Biochemist: This site on the YcfA family protein from an Anaerolineae bacterium mixes charged and polar side chains with small hydrophobic patches. How does a nanobody cover the greasy parts without leaving charges stranded?

The target sequence: MRWKNIKARDLQILIGKLDLKDGKNRSAPHRKYWYYLDGKKHHRITLPNIHGGSGSISTGFLQKIRNQLSVTNPQFIDLINCPLSAKEYEKIIRNK

The starting nanobody: EVQLVESGGGLVQAGGSLRLSCVASGITISDSAMAWYRQPPGNERDWVATILDDRKFYADSVKGRFTVSRDNAKNTLYLQMNSLEPEDTATYYCWDALRNIWGQGTLVTVSS

In silico complex, binder last:
């Protein structure tokens, strides 16, 4: 899948797969989430509002999300399209 | 109470077909990306298929054989499995991505 086909609603896959926790600081249009490792906040991920979003996401915003996730372009696509598992993501993070 | 309940598993011969169902209660699945995963005996849980709106995605190992669908009026997710192979033997789980909720699973055994 090319990046241009990724929609805001697709990013719910990241929230569920990586068990991201909402930071409670709700700023429209963006929301902050935390990835937890070993029960501790590890890093923050900023996502668009996925509940109202049938809209496109800019390539720049997608690149920022990918950078926050610390993954390559193919890994980012595989997280959203599901082949890359939560366990595989954890291994990526632990190797950094 | 929010629940996802899978059904339709069983024993089937290689080359056969099964249709799995996942009925949701306490939530409306049309809001969510919904997916099927499977856990072969003694192995990790593997992704099988996802449906989000009109878009469907499949693992390479099941493309052309499995079809994910849903009926929003019945609040039900389906997995049609054709041309089953022994390596498809697993417990199949339904997943609601938005809410990170799993069903309890339904066992599929494919005999040669």
């Amino acid at each position: 899948m090319r990046w241009k086909n990724i929609k805001a609603r697709d990013l719910q896959i990241l929230i569920g797969k990586l068990d991201l926790k909402d930071g409670k600081n709700r700023s429209a249009p963006h929301r902050k989430y935390w990835y937890y490792l070993d029960g501790k906040k590890h890093h923050r991920i900023t996502l668009p509002n996925i509940h109202g979003g049938s809209g496109s996401i800019s390539t720049g915003f997608l690149q920022k999300i990918r950078n926050q996730l610390s993954v390559t372009n193919p890994q980012f696509i595989d997280l959203i399209n599901c082949p890359l598992s939560a366990k595989e993501y954890e291994k990526i993070i632990r190797n950094k | 109470e929010v629940q996802l309940v899978e059904s339709g598993g069983g024993l089937v011969q290689a080359g056969g077909s099964l249709r799995l169902s996942c009925v949701a209660s306490g939530i409306t699945i049309s809001d969510s990306a919904m997916a099927w995963y499977r856990q072969p005996p003694g192995n990790e849980r593997d992704w099988v298929a996802t449906i989000l709106d009109d878009r469907k995605f499949y693992a390479d190992s099941v493309k052309g054989r499995f079809t994910v669908s849903r009926d929003n009026a019945k609040n039900t997710l389906y997995l049609q499995m054709n041309s089953l192979e022994p390596e498809d033997t697993a417990t199949y789980y339904c997943w609601d991505a938005l809410r990170n909720i799993w069903g309890q699973g339904t066992l599929v055994t494919v005999s040669s």

Structural biologist: We can compare mutants, bearing in mind that every structure and binding change here is computed, with nothing measured at the bench. Numbering is sequential along each chain, not an antibody scheme.

In the starting model, binder D53 and R55 form salt bridges with target R9 and D10. Binder A33, W95 and A97 cover the helical stretch from target Q12 to K17, while framework W47 rests on target N81, C82 and P83.

Biochemist: What does L52→F in CDR2 do?

Structural biologist: It is predicted to bind worse. The leucine lies against target D10, and with phenylalanine the model finds no reliable pose. The rigid ring may be too bulky there.

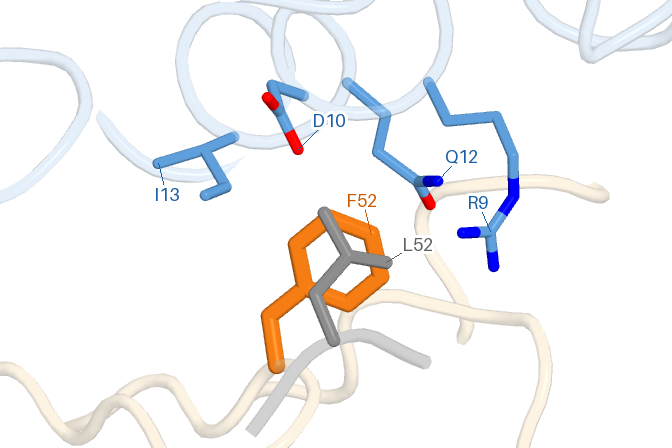
L52→F near target D10 and I13, with the old side chain gray, the new one orange and target residues blue. Throughout, dashed lines are the polar contacts of just the one model drawn; the text goes by what most predictions agree on, which may be fewer bonds.

Biochemist: And S32→H, R55→K and L98→Q together?

Structural biologist: The calculation strongly disfavors them. Originally, binder S32 grazes target R9 and Q12, R55 pairs with target D10, and CDR3's L98 contacts target Q12 and H51. The mutant's placement is uncertain, so added bulk, a shorter cation and lost hydrophobic surface all remain suspects.

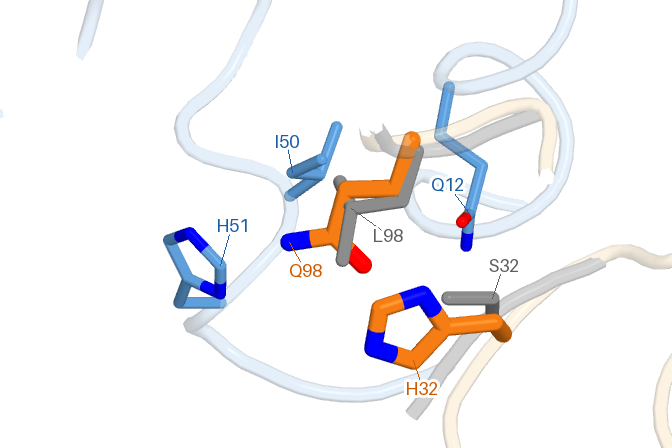
L98→Q and S32→H with target Q12, I50 and H51.

Biochemist: How about F57→Y with A97→G?

Structural biologist: That mutant comes out behind in the prediction. Binder F57 only brushes target N81, while A97 sits on target I13. Glycine removes a methyl group and loosens CDR3, which could matter, but there is no dependable pose and the tyrosine may share the blame.

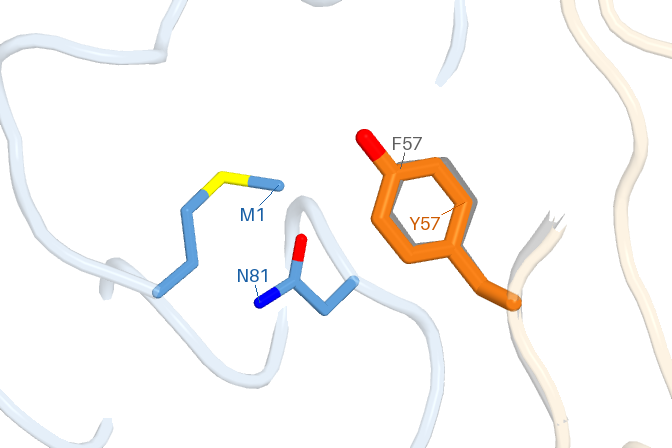
F57→Y overlaid on the earlier pose, near target M1 and N81.

Biochemist: What of D53→E with W95→M?

Structural biologist: Predicted affinity decreases. Binder D53 pairs with target R9, and W95 covers target G16 and K17. A glycine leaves a flat patch on a helix that suits an indole, so methionine may cover it poorly. The complex is too uncertain to separate the edits.

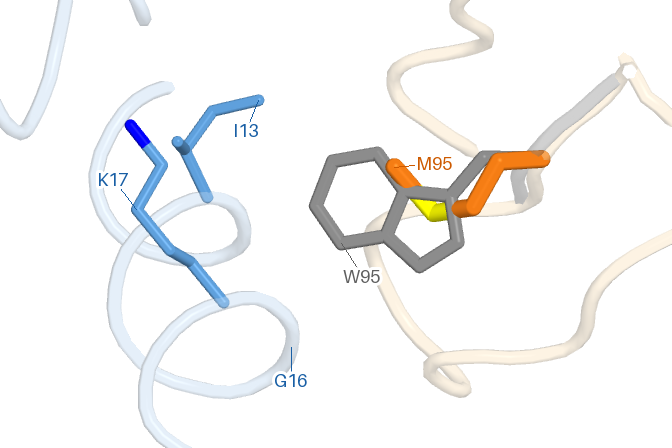
W95→M overlaid on the earlier pose, with target I13, G16 and K17.

Biochemist: And A33→I in CDR1?

Structural biologist: The predicted effect is strongly negative. The alanine nestles against target Q12 and I13, with a backbone hydrogen bond to Q12. Isoleucine yields no convincing pose, probably because a branched side chain cannot fit so close to the helix.

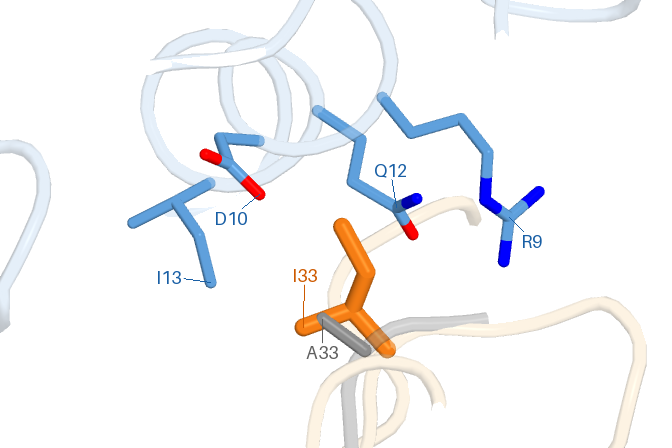
A33→I overlaid on the earlier pose, beside target Q12 and I13.

Biochemist: What happens with D54→Q?

Structural biologist: Predicted binding is essentially unchanged. Neither residue makes a lasting target contact from this CDR2 position, so the starting nanobody remains the best design so far.

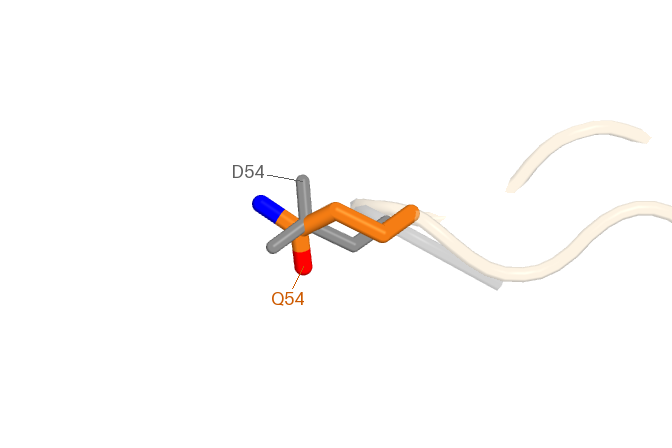
D54→Q, with no target residue close enough to be drawn.

Biochemist: And F57→L?

Structural biologist: This one is favored by the calculation. Leucine settles against target N81, which phenylalanine hardly reaches, and binder W95 gains contact with target I13. The smaller, more flexible side chain may let the whole face sit closer. L57 is carried forward.

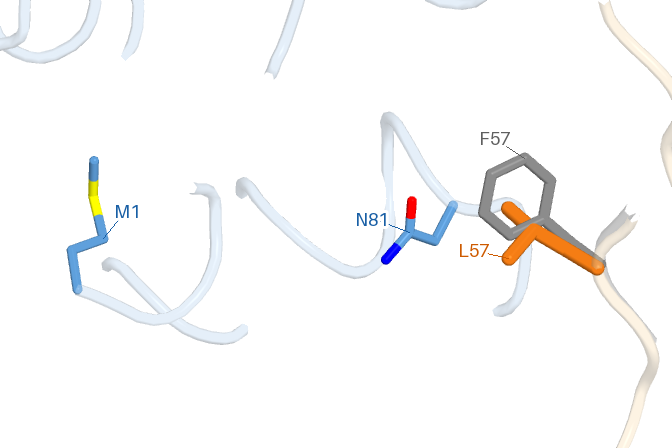
F57→L near target M1 and N81.

Biochemist: On that background, what about D53→E with D54→Q?

Structural biologist: The pair is predicted to bind worse than the best design so far. Binder E53 keeps the salt bridge to target R9 and also lies against it, position 54 still has no steady partner, and binder L98 picks up target H51. These contacts don't explain the decline.

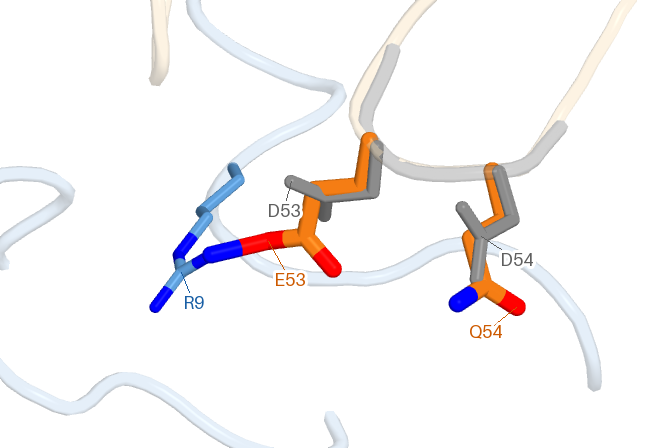
D53→E and D54→Q with target R9.

Biochemist: What does N100→Q do in CDR3?

Structural biologist: Predicted affinity decreases sharply. The asparagine rests on target G16 and hydrogen-bonds to its backbone, whereas glutamine gives no trustworthy pose. The amide is the same, so the extra methylene presumably carries it past its partner.

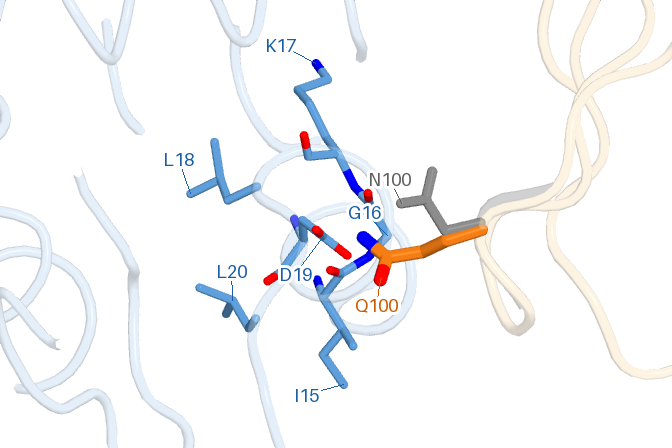
N100→Q overlaid on the earlier pose, near target G16 and D19.

Biochemist: And D31→Y with D53→E?

Structural biologist: They come out ahead in the prediction. Binder D31 only skims target R9 and Q12 in the preceding design, but Y31 lies against R9 and makes a backbone hydrogen bond to Q12. Aromatic rings make good neighbors for arginine.

Binder E53 keeps the R9 salt bridge, reaches target K7 and S54, and hydrogen-bonds to the latter. It also forms a backbone hydrogen bond with target D10, despite their like charges. Elsewhere, binder T50 gains a hydrogen bond to target N81's backbone and contact with C82, and binder L52 trades target R9 for I13. Binder E44 loses its packing against target K87.

Both edits are kept. Since E53 also appears in mutants that fall behind, its value may depend on its neighbors, and neither edit can take sole credit.

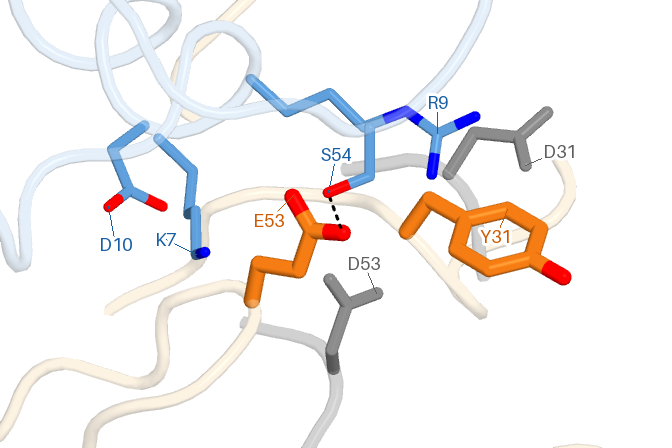
D53→E and D31→Y with target K7, R9, D10 and S54.

Biochemist: How do L52→R, E53→D and L98→I fare?

Structural biologist: They are heavily disfavored by the calculation, and no clear pose emerges. Binder L52 covers target D10 and I13, so arginine would put a charge beside a hydrophobic patch. Aspartate shortens the reach of binder 53 toward target K7 and S54, and isoleucine reshapes the side chain touching target Q12, I15 and I50. Any of these could contribute.

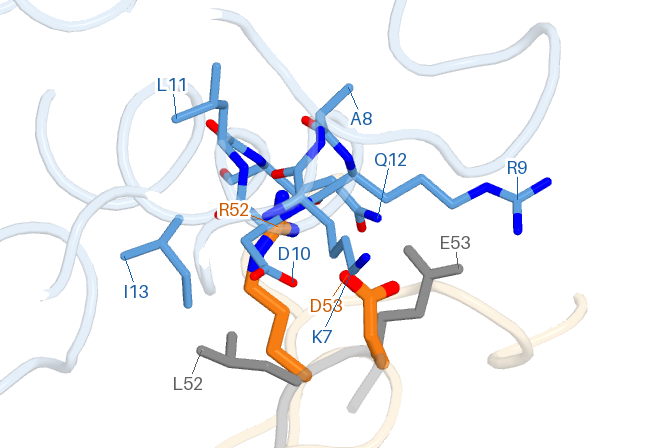
L52→R and E53→D overlaid on the earlier pose, near target R9, D10 and I13.

Biochemist: What about Y31→R with E53→D?

Structural biologist: The predicted effect is negative. Binder R31 loses the tyrosine's contacts and brings a positive charge close to target R9, while D53 retains only its R9 salt bridge. Binder T50, L52 and D54 also lose interactions. New hydrogen bonds from binder L98 and N100 to target Q12 and D19 apparently fail to compensate. Repulsion and shorter reach are both plausible causes.

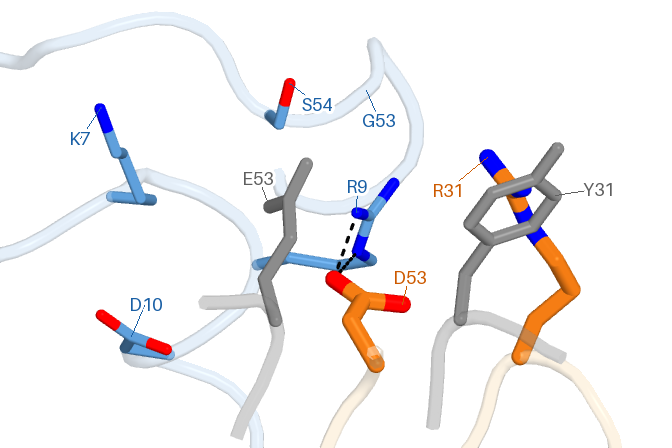
E53→D and Y31→R with target K7, R9, D10 and S54.

Biochemist: And D54→Q alone, with Y31, E53 and L57 in place?

Structural biologist: The prediction hardly moves. Binder D54 now has a salt bridge with target K7, which glutamine replaces with simple packing, and binder L98 loses target I50. That ion pair seems to add little, perhaps because water competes for it. The best design so far keeps D54.

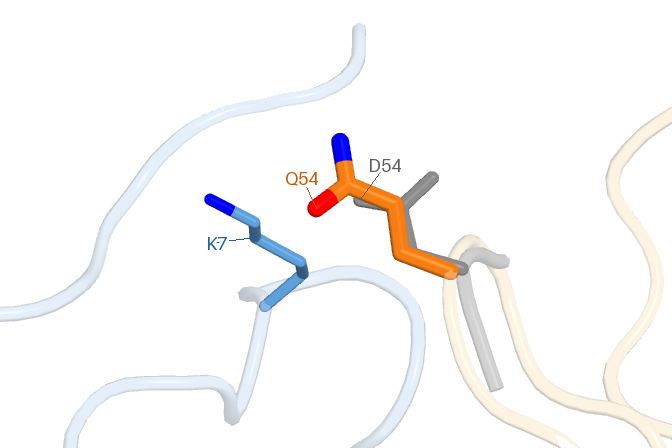
D54→Q beside target K7.

Biochemist: What do R55→L and A97→P do?

Structural biologist: That mutant is predicted to bind far worse. Binder R55 links target D10 and N81 through a salt bridge and a hydrogen bond, and leucine's side chain can form neither. Binder A97 touches target Q12 and I13 and shares a backbone hydrogen bond with G16, which proline, lacking an NH, could disrupt. With no credible pose, I can't apportion the loss.

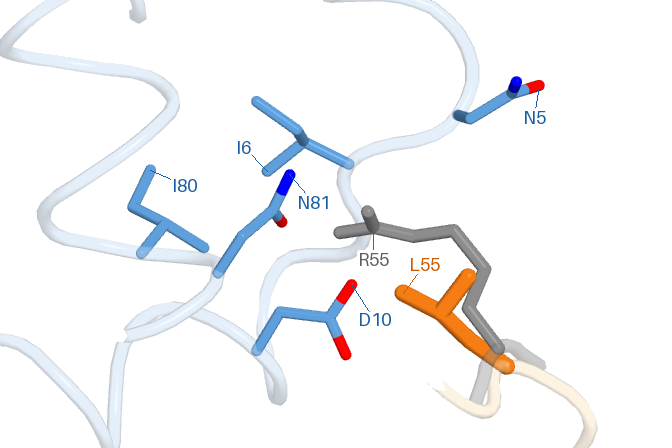
R55→L overlaid on the earlier pose, near target N5, D10 and N81.

Biochemist: And Y31→L, L52→T and N100→S?

Structural biologist: They come out far behind in the prediction. Binder L31 preserves the tyrosine's contacts. Binder T52 gains a hydrogen bond to target D10 but gives up I13, and S100 still touches target G16 without bonding to its backbone. Binder T50 also loses its bond to target N81, and E53 its contacts with target K7 and the D10 backbone bond. One new polar contact seems a poor trade, though no edit is isolated.

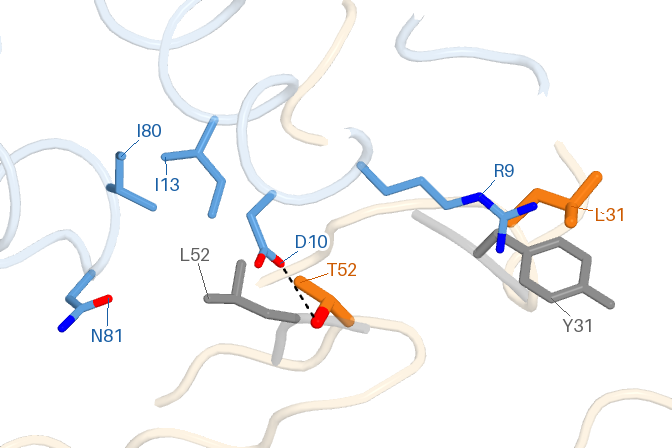
L52→T and Y31→L with target R9, D10 and I13.

Biochemist: What about T50→V, D54→Q and L98→P?

Structural biologist: Predicted affinity increases. Binder V50 stays on target C82 but drops the hydrogen bond to N81, and Q54 rests against target K7 without a salt bridge. Binder P98 keeps target Q12 while releasing I15 and I50. Binder N100 gains a hydrogen bond to target D19, whereas A33 loses its packing on target Q12 and E53 leaves target S54.

The contacts, mostly losses, don't account for the gain. Valine may suit the nonpolar cysteine, or proline may stiffen CDR3 in a useful shape. D54→Q alone is neutral, which points toward those two edits without separating them. All three are carried forward.

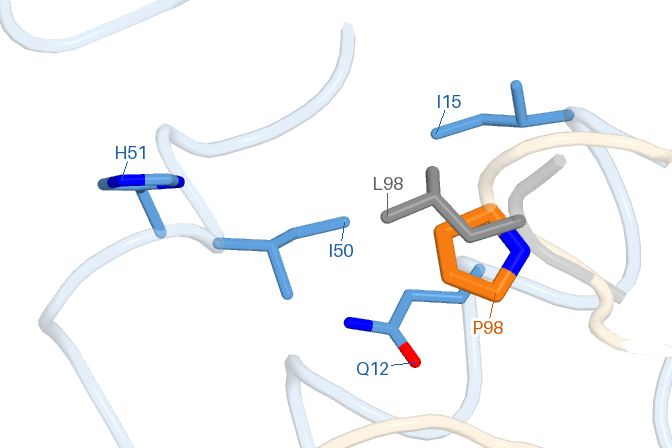
L98→P with target Q12, I15, I50 and H51.

Biochemist: And S32→A, L52→F and P98→A?

Structural biologist: The calculation disfavors them by a wide margin and leaves the pose unresolved. Binder S32 scarcely meets target Q12, P98 leans on it, and L52 spans target D10 and I13. Phenylalanine is a suspect, being unfavorable alone in the starting design, but losing the proline's rigidity or the serine's hydroxyl could add to the cost.

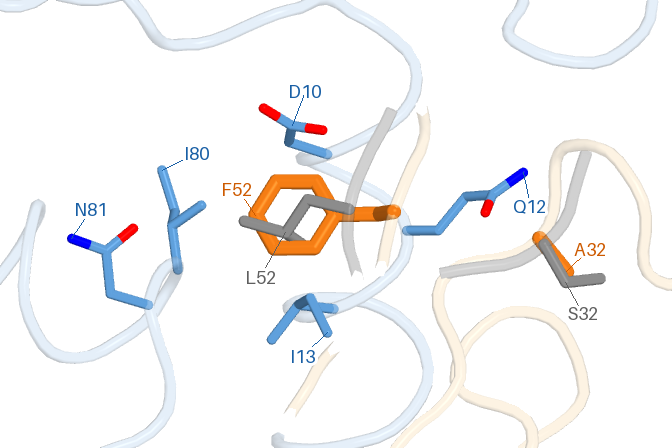
L52→F and S32→A overlaid on the earlier pose, near target D10, Q12 and I13.

Biochemist: Which design is best overall?

Structural biologist: The one carrying D31→Y, T50→V, D53→E, D54→Q, F57→L and L98→P. It is predicted to bind far better than the start, and its modelled interface is confident.

Its sequence: EVQLVESGGGLVQAGGSLRLSCVASGITISYSAMAWYRQPPGNERDWVAVILEQRKLYADSVKGRFTVSRDNAKNTLYLQMNSLEPEDTATYYCWDAPRNIWGQGTLVTVSS

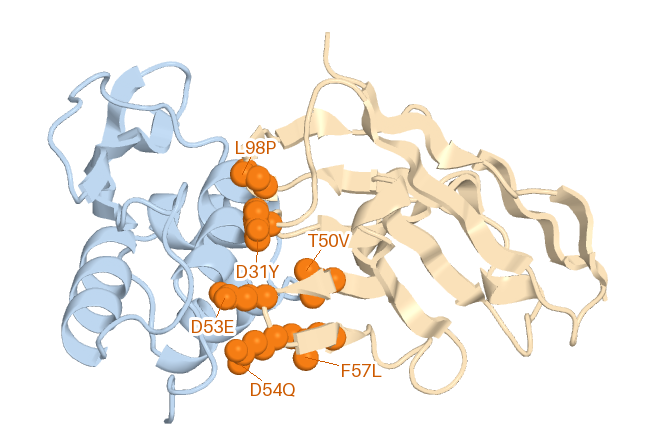
The final complex, with the target pale blue, the binder pale orange and side chains that differ from the start as orange spheres.

Biochemist: So what does this target want from a binder?

Structural biologist: The predictions favor a close fit along the helix from target R9 to K17. That means small alanines at binder 33 and 97, leucine at 52 over target I13, tryptophan at 95 over G16 and K17, and asparagine at 100 reaching the G16 backbone and D19.

Around the charges, they favor binder Y31 together with E53 at target R9, and R55 between target D10 and N81. Binder 54 accepts aspartate or glutamine. On target N81 to P83, the preferred design uses nonpolar W47, V50 and L57, and it has proline at 98 beside target Q12.

The clearest things to avoid, from single edits, are isoleucine at binder 33, phenylalanine at 52 and the longer amide at 100. Combined edits also caution against a positive charge at 31, polar residues at 52, and replacing R55, W95 or A97.